Engineer: What is the target, and where does the binder sit on it?

Analyst: The target is Lin0147, from Streptococcus. The site is mostly helical, with hydrophobic residues alongside several charged ones.

Engineer: The target sequence is: MTHRIYQMSFKSVFEALIAKAERKERTAQEVFQLTSWLTGYSLQEIKDIQNSNMSYGDFFKNAPELNPKRVNVTGKICGVQIETIENPIMQDIRCLDRLVDWLARGKSLKDIFEKYDF

The starting design, a 65-residue minibinder, is: SEEELFEKFKKEFKDLYKEAKEKGWDEEDAKYVFQMFFDKYLDPDDKEMVKKAKEEIREIIRSEN

Structure prediction before any mutation:
Amino acid sequence: MTHRIYQMSFKSVFEALIAKAERKERTAQEVFQLTSWLTGYSLQEIKDIQNSNMSYGDFFKNAPELNPKRVNVTGKICGVQIETIENPIMQDIRCLDRLVDWLARGKSLKDIFEKYDF
Amino acid sequence: SEEELFEKFKKEFKDLYKEAKEKGWDEEDAKYVFQMFFDKYLDPDDKEMVKKAKEEIREIIRSEN
């Protein structure tokens, strides 16, 4: 069964993540860095994809190198326990949601990276 | 401005709600998509903004049904 979120553009979904962070005095650059950390895309690749028609699902499907430490990103985001998610693409999508949520709650990149043993 | 942001919120919510009804989104997809939409426009810590947004959402849903 195809999830609607997979078919939304990366641009549209990523703008929402950035808006969430910026509302809390964080920066788009910090969201780029979290995304690069998670997916292996370079900052420039993410910027290029942001200007493309790539879907959010394909963004994760085509990630150059999903960080193996992402298994440490556990807990609830929006009432969903990440480690219980069966679909690996959906799990990775929620992983990024969790990372950006920490950033929006006032955690620095350093604190987030240290939390997940990077 | 806050007024301009709120008018965008209302317009986009209405369009999104119509799509969800027409395409019959399953509950989990709708929940995720609407949460992302709210994160784009709303600060959950701004209690007055959240209250105002909820009232507008109820009115939009009422008018579309």

How do they meet?

Analyst: Every structure and binding effect here is computed, not measured. Binder helix 2 supplies most contacts: Asp29 meets target His3 and Arg4, Tyr32 lies against target Ile5, Met90, Ile93, Arg94 and Asp97, and Met36 covers target Val13 and Ala16. The helix's end and the following loop reach target Lys20, Arg23 and Lys24. This design is the reference until a mutant beats it and takes its place.

Engineer: Hypothetically, would Asp29→Ser/Lys31→Asp make the design worse or better at binding?

Analyst: Worse, by prediction. Binder Asp29 hydrogen-bonds to target His3 and the Arg4 backbone, while binder Lys31, also in helix 2, has no lasting contact. Serine may be too short to keep those bonds, but the mutant cannot be placed reliably, and neither change can be blamed alone.

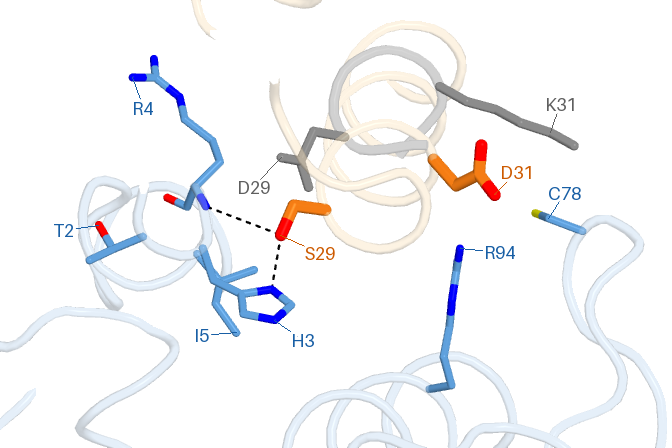
Asp29→Ser/Lys31→Asp, with old side chains gray, new ones orange, and target residues including His3, Arg4 and Cys78 blue. Here and below, any dashes link polar atoms that lie close in one sampled model; some don't hold up in repeat predictions, and the text doesn't count them.

Engineer: Would Met36→Phe tighten or loosen the grip?

Analyst: Neither, in the prediction, so methionine stays. The ring keeps the contacts with target Val13 and Ala16 and adds Ile5, Leu17 and Asp97. Meanwhile binder Asp39 loses its salt bridge to target Lys20, so gains and losses may cancel.

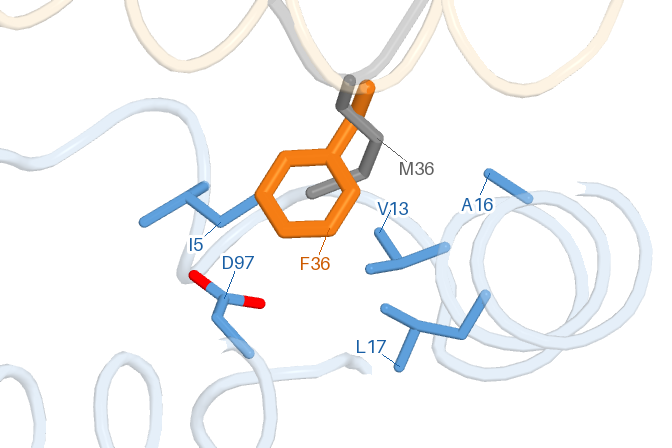
Met36→Phe among target Ile5, Val13, Ala16, Leu17 and Asp97.

Engineer: With Tyr32→Asn/Asp45→Ser, is binding tightened or loosened?

Analyst: Loosened, as modelled, with no dependable bound position. Binder Tyr32 provides broad packing and a hydrogen bond to target Asp97, and the binder's loop residue Asp45 pairs with target Lys24. A small, polar asparagine probably cannot replace the ring, although the missing charge could also matter.

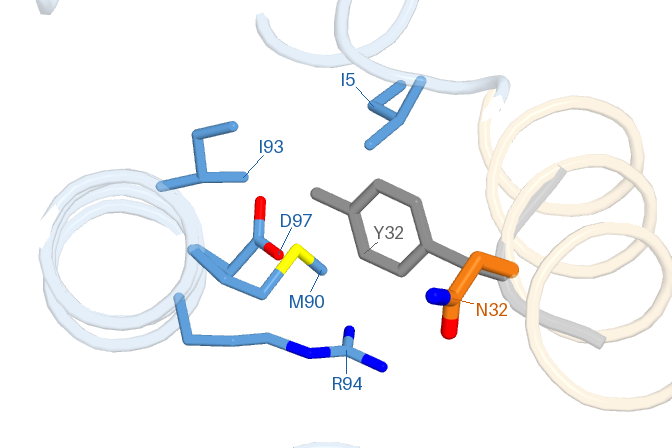
Tyr32→Asn laid onto the earlier pose, near target Ile5, Ile93, Arg94 and Asp97.

Engineer: Does Tyr32→Phe strengthen or weaken the complex?

Analyst: It is predicted to do neither, and tyrosine stays. Phenylalanine still rests against target Ile5, Ile93, Arg94 and Asp97, but loses Met90 and the hydrogen bond. Binder Met36 also leaves target Val13. The ring seems to matter more than its hydroxyl.

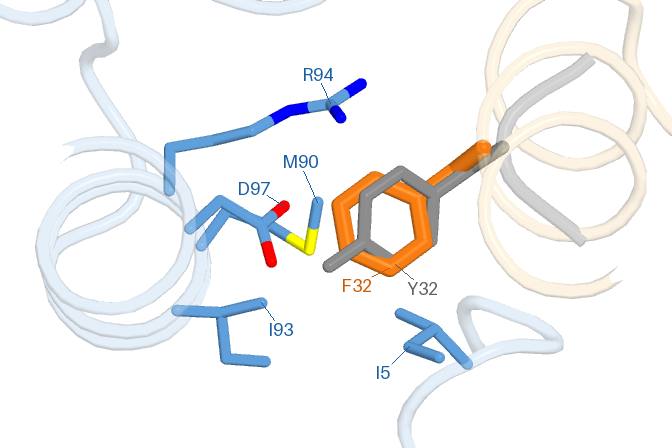
Tyr32→Phe with target Ile5, Met90, Ile93, Arg94 and Asp97.

Engineer: Is the Gln35→Lys mutant a stronger or weaker binder than the reference?

Analyst: Stronger, as computed, and it becomes the reference. In helix 2, lysine keeps glutamine's contact with target Cys78 and adds a salt bridge to target Asp97. That pairing apparently outweighs the nearby positive charge of target Lys20, which also loses its bridge to binder Asp39.

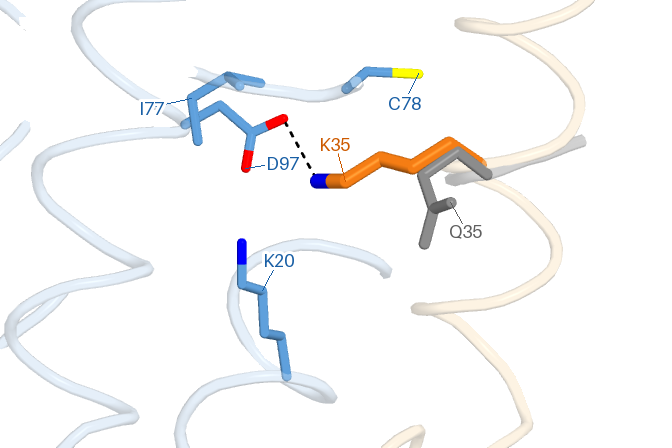
Gln35→Lys beside target Lys20, Cys78 and Asp97.

Engineer: Would Lys31→Asp alone make binding worse or better?

Analyst: Far worse, the prediction says. The lysine only grazes target Cys78, and aspartate finds no stable partner, so direct contacts explain little. The effect may be indirect: binder Tyr32 shifts from target Cys78 to Asp97, and binder Val33 loses target Ile5.

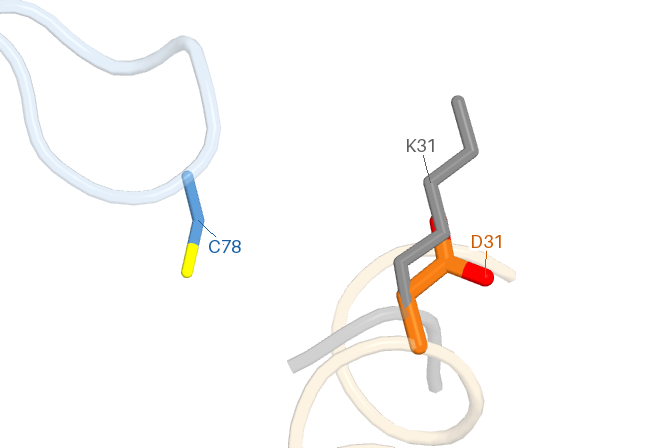
Lys31→Asp with target Cys78.

Engineer: Would Lys35→Ser tighten or loosen the hold on the target?

Analyst: It is expected to loosen it, so lysine stays. Serine loses the salt bridge to target Asp97 and hardly reaches Cys78. Together with the glutamine comparison, this suggests that the position rewards a long, positive side chain.

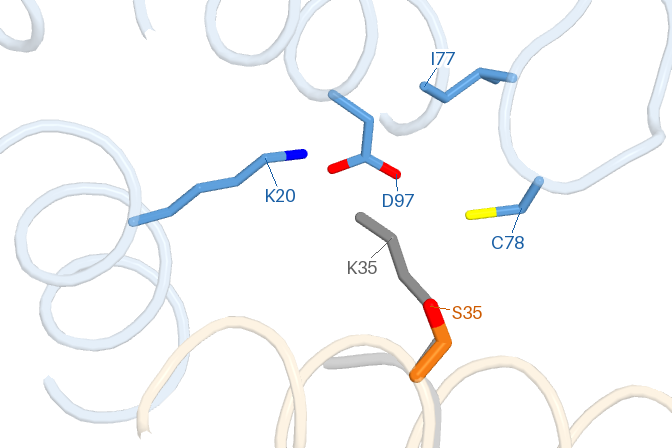
Lys35→Ser near target Lys20, Cys78 and Asp97.

Engineer: With Lys31→Arg/Lys40→Ile, is binding tighter or looser?

Analyst: Much looser by prediction, and the mutant's placement is uncertain. In the reference, binder Lys31 skims target Cys78, while binder Lys40, late in helix 2, bridges to target Glu15, lies against Ala16 and makes a backbone hydrogen bond with Arg23. Isoleucine is uncharged and branches near the backbone, which may fit poorly, but its effect cannot be separated from the arginine's.

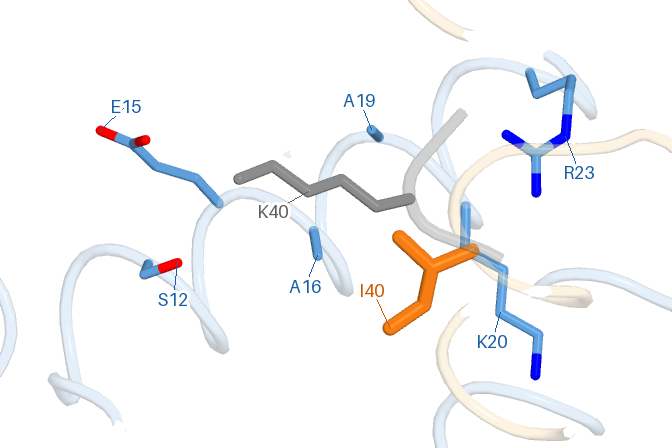
Lys40→Ile with target Glu15, Ala16, Ala19 and Arg23.

Engineer: Does Met36→Leu strengthen or weaken the complex?

Analyst: Strengthens it, as modelled, and leucine is carried forward. Methionine, in the Lys35 design, touches target Leu17, whereas leucine settles on target Val13 and Ala16. Binder Asp39 also recovers its salt bridge to target Lys20. A compact hydrophobic side chain may suit this patch better than flexible methionine or bulky phenylalanine.

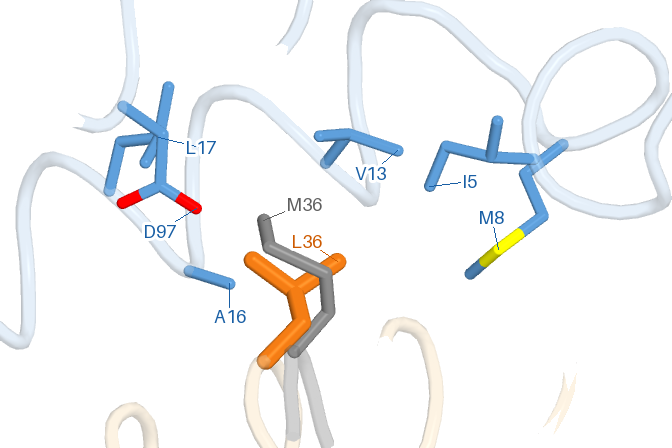
Met36→Leu among target Val13, Ala16 and Leu17.

Engineer: Is Asp39→Gly stronger or weaker than this reference?

Analyst: Far weaker in predicted binding, with no convincing docked arrangement. The aspartate lies along target Lys20, pairs with its charge and makes a backbone hydrogen bond to target Arg23. Earlier mutants tolerate losing the salt bridge, so lost packing or glycine's tendency to destabilize helices probably contributes.

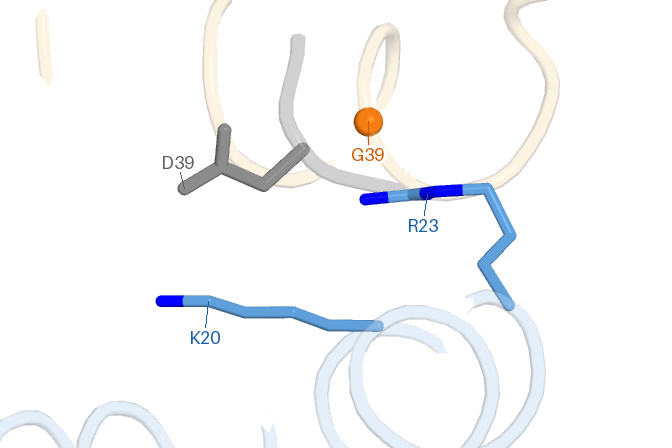
Asp39→Gly beside target Lys20 and Arg23.

Engineer: Would Trp25→Asp make the design worse or better at binding?

Analyst: Neither, by computation, so tryptophan stays. Both loop residues lean on target Arg4, and aspartate adds a salt bridge to it. However, binder Lys23 now sits near that same positive charge, which, along with losing the ring, may offset the gain.

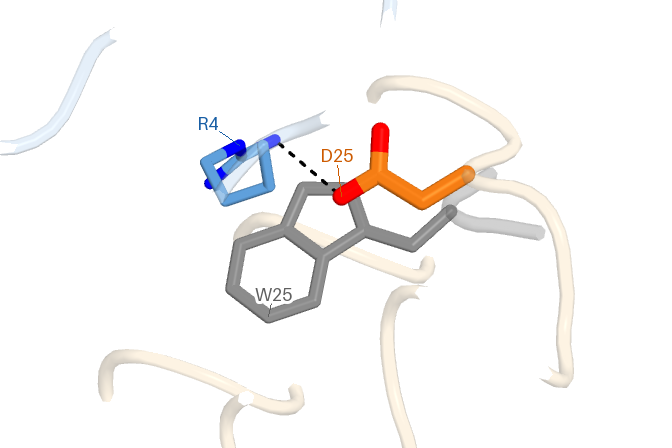
Trp25→Asp with target Arg4.

Engineer: Would Lys40→Glu tighten or loosen the grip?

Analyst: Loosen it greatly, in a prediction that leaves the binder's position unresolved. The lysine contacts target Ala16 and, through the backbone, Arg23. Glutamate reverses the charge near target Glu15, an earlier partner of this lysine, so repulsion is plausible. Both mutants lacking Lys40 fare badly.

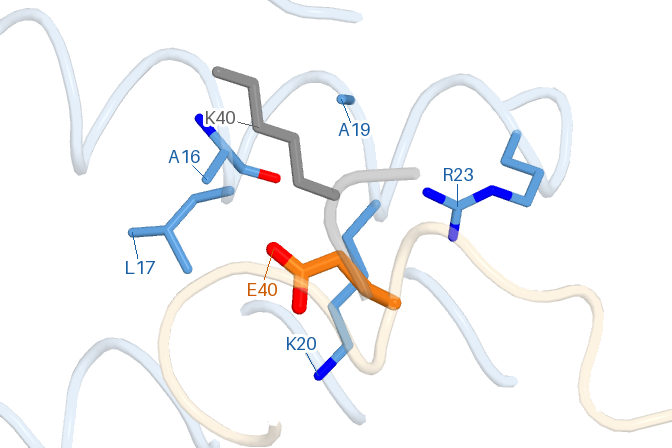
Lys40→Glu laid onto the earlier pose, near target Ala16, Ala19, Lys20 and Arg23.

Engineer: With Ala30→Leu/Glu64→Leu, is binding tightened or loosened?

Analyst: Tightened, by the look of the prediction, and both changes enter the reference. Binder position 30, in helix 2, has no persistent target contact either way. Near the binder's tail, Leu64 covers target Gln7 and Met8, which glutamate does not engage. Binder Lys23 and Gly24 gain backbone hydrogen bonds to target Arg4, while binder Glu19 loses its bridge there. The new hydrophobic contact is a plausible cause, but Leu30 could help indirectly.

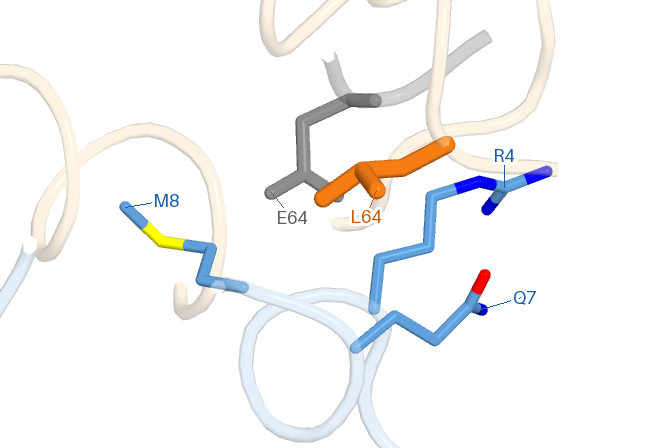
Glu64→Leu, with the old binder laid onto the new pose, near target Arg4, Gln7 and Met8.

Engineer: Does Leu42→Phe/Leu64→Glu strengthen or weaken the complex?

Analyst: Weakens it sharply, as computed, and the binder shifts. Its loop position 42 trades packing against target Arg23 for a backbone hydrogen bond, and its position 64 lets go of target Gln7 and Met8. The bonds from binder Lys23 and Gly24 to target Arg4 also vanish. Either change could be responsible.

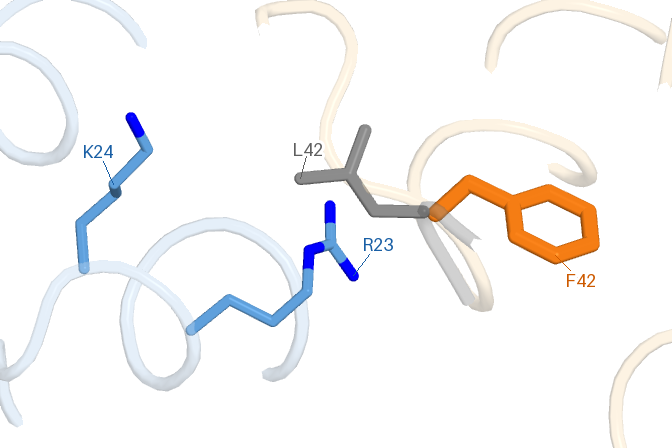
Leu42→Phe beside target Arg23 and Lys24.

Engineer: Is the Leu42→Asp/Val50→Ile mutant a stronger or weaker binder?

Analyst: It is predicted to be much weaker, without a trustworthy pose. Aspartate might seem a natural partner for target Arg23, but leucine's packing there may be worth more than an opposite charge. Binder Val50, in helix 3, has no regular target contact, though changing it could disturb the fold.

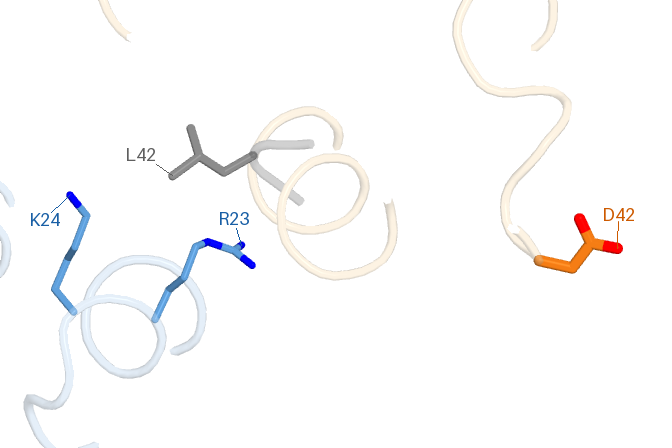
Leu42→Asp laid onto the earlier pose, with target Arg23 and Lys24.

Engineer: Hypothetically, would Tyr32→Phe/Asp39→Gly make binding worse or better?

Analyst: Far worse, as modelled. Phenylalanine keeps target Ile5, Ile93 and Arg94 but loses Asp97. Glycine gives up the bridge to target Lys20 and only brushes that helix. The single changes point to glycine as the main cost, though they come from earlier references.

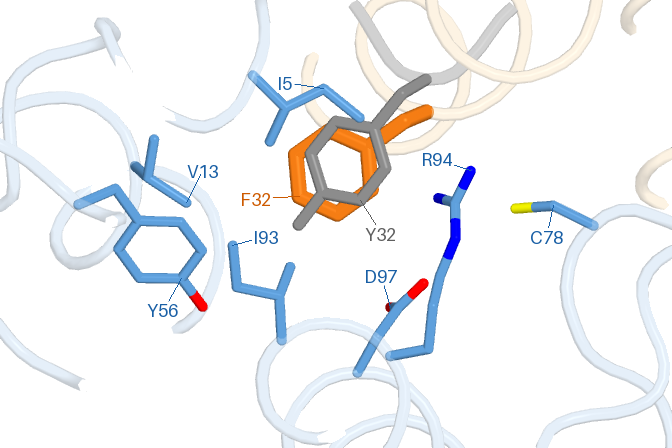
Tyr32→Phe among target Ile5, Ile93, Arg94 and Asp97.

Engineer: Would Tyr41→Gln tighten or loosen the grip?

Analyst: Loosen it considerably, by prediction. At the end of helix 2, tyrosine makes a backbone hydrogen bond with target Arg23, whereas glutamine rests against target Lys24. Binder Leu42 also loses target Arg23, and binder Gly24 its bond to target Arg4. The ring may help hold this corner of the binder in shape.

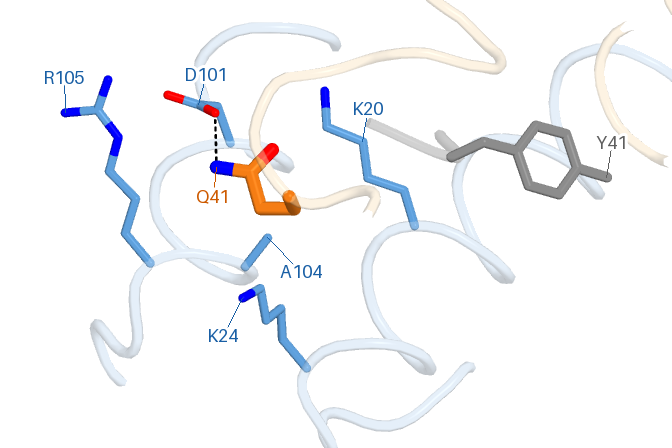
Tyr41→Gln, with the old binder laid onto the new pose, near target Lys20 and Lys24.

Engineer: With Trp25→Asp/Phe37→Tyr, is binding tighter or looser?

Analyst: Far looser, as computed, and the pose moves. Binder Asp25 touches target Arg4 as tryptophan does, this time without a salt bridge. In helix 2, Phe37 only skims target Met8 and Ser12, while tyrosine presses on Met8. Binder Lys23 and Gly24 lose their bonds to target Arg4. Since Trp25→Asp alone is neutral on an earlier reference, the added hydroxyl is suspect, but the loop may have become more sensitive.

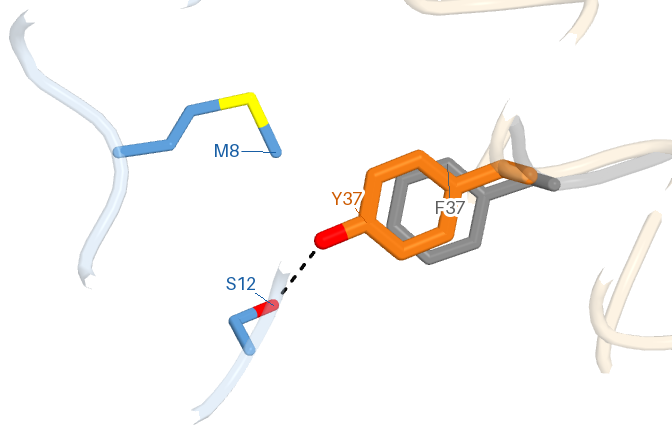
Phe37→Tyr beside target Met8 and Ser12.

Engineer: Does Leu42→Phe on its own strengthen or weaken the complex?

Analyst: It is predicted to weaken it greatly. Leucine sits against target Arg23, which the ring scarcely reaches. Binder Asp43 gains a salt bridge to target Lys24, but binder Gly24 and Asp29 lose contacts with target Arg4 and Ile5, respectively. The change is costly even with binder Leu64 present, suggesting that shape matters here beyond hydrophobicity.

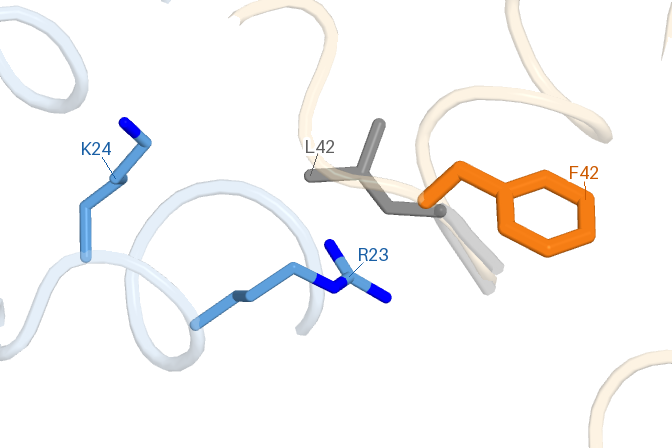
Leu42→Phe with target Arg23 and Lys24.

Engineer: Which design is best overall?

Analyst: The one carrying Ala30→Leu/Gln35→Lys/Met36→Leu/Glu64→Leu, with a confidently modelled interface and far better predicted binding than the start. Its sequence is: SEEELFEKFKKEFKDLYKEAKEKGWDEEDLKYVFKLFFDKYLDPDDKEMVKKAKEEIREIIRSLN

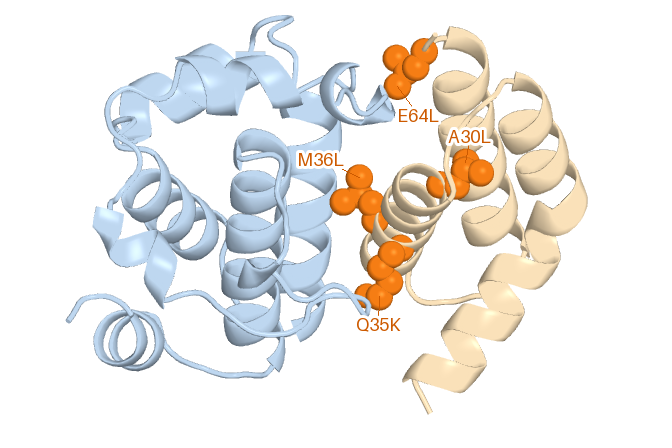
The whole final complex, with the target pale blue, the binder pale orange and side chains that differ from the start as orange spheres.

Engineer: What does this target want from a binder?

Analyst: Along binder helix 2, the predictions favor an aromatic ring at 32 against target Ile5, Ile93 and Arg94, and leucine at 36 on target Val13 and Ala16. They favor lysine at 35 beside target Cys78, although its bridge to target Asp97 is absent from the final model. Binder Asp39, Lys40, Tyr41 and Leu42 are best kept together, facing the target helix that carries Ala16, Lys20 and Arg23.

At the other end of the site, binder Asp29 hydrogen-bonds to target His3 and Arg4, and binder Lys23 and Gly24 add backbone bonds to that arginine. Leucines at binder positions 30 and 64 are favored as a pair, with only the latter reaching target Gln7 and Met8.

The predictions argue against acidic residues at binder positions 31 and 40, serine at 35, glycine at 39, glutamine at 41 and phenylalanine at 42. They also show that an extra contact or salt bridge need not improve a design, so each change should be judged across the whole interface.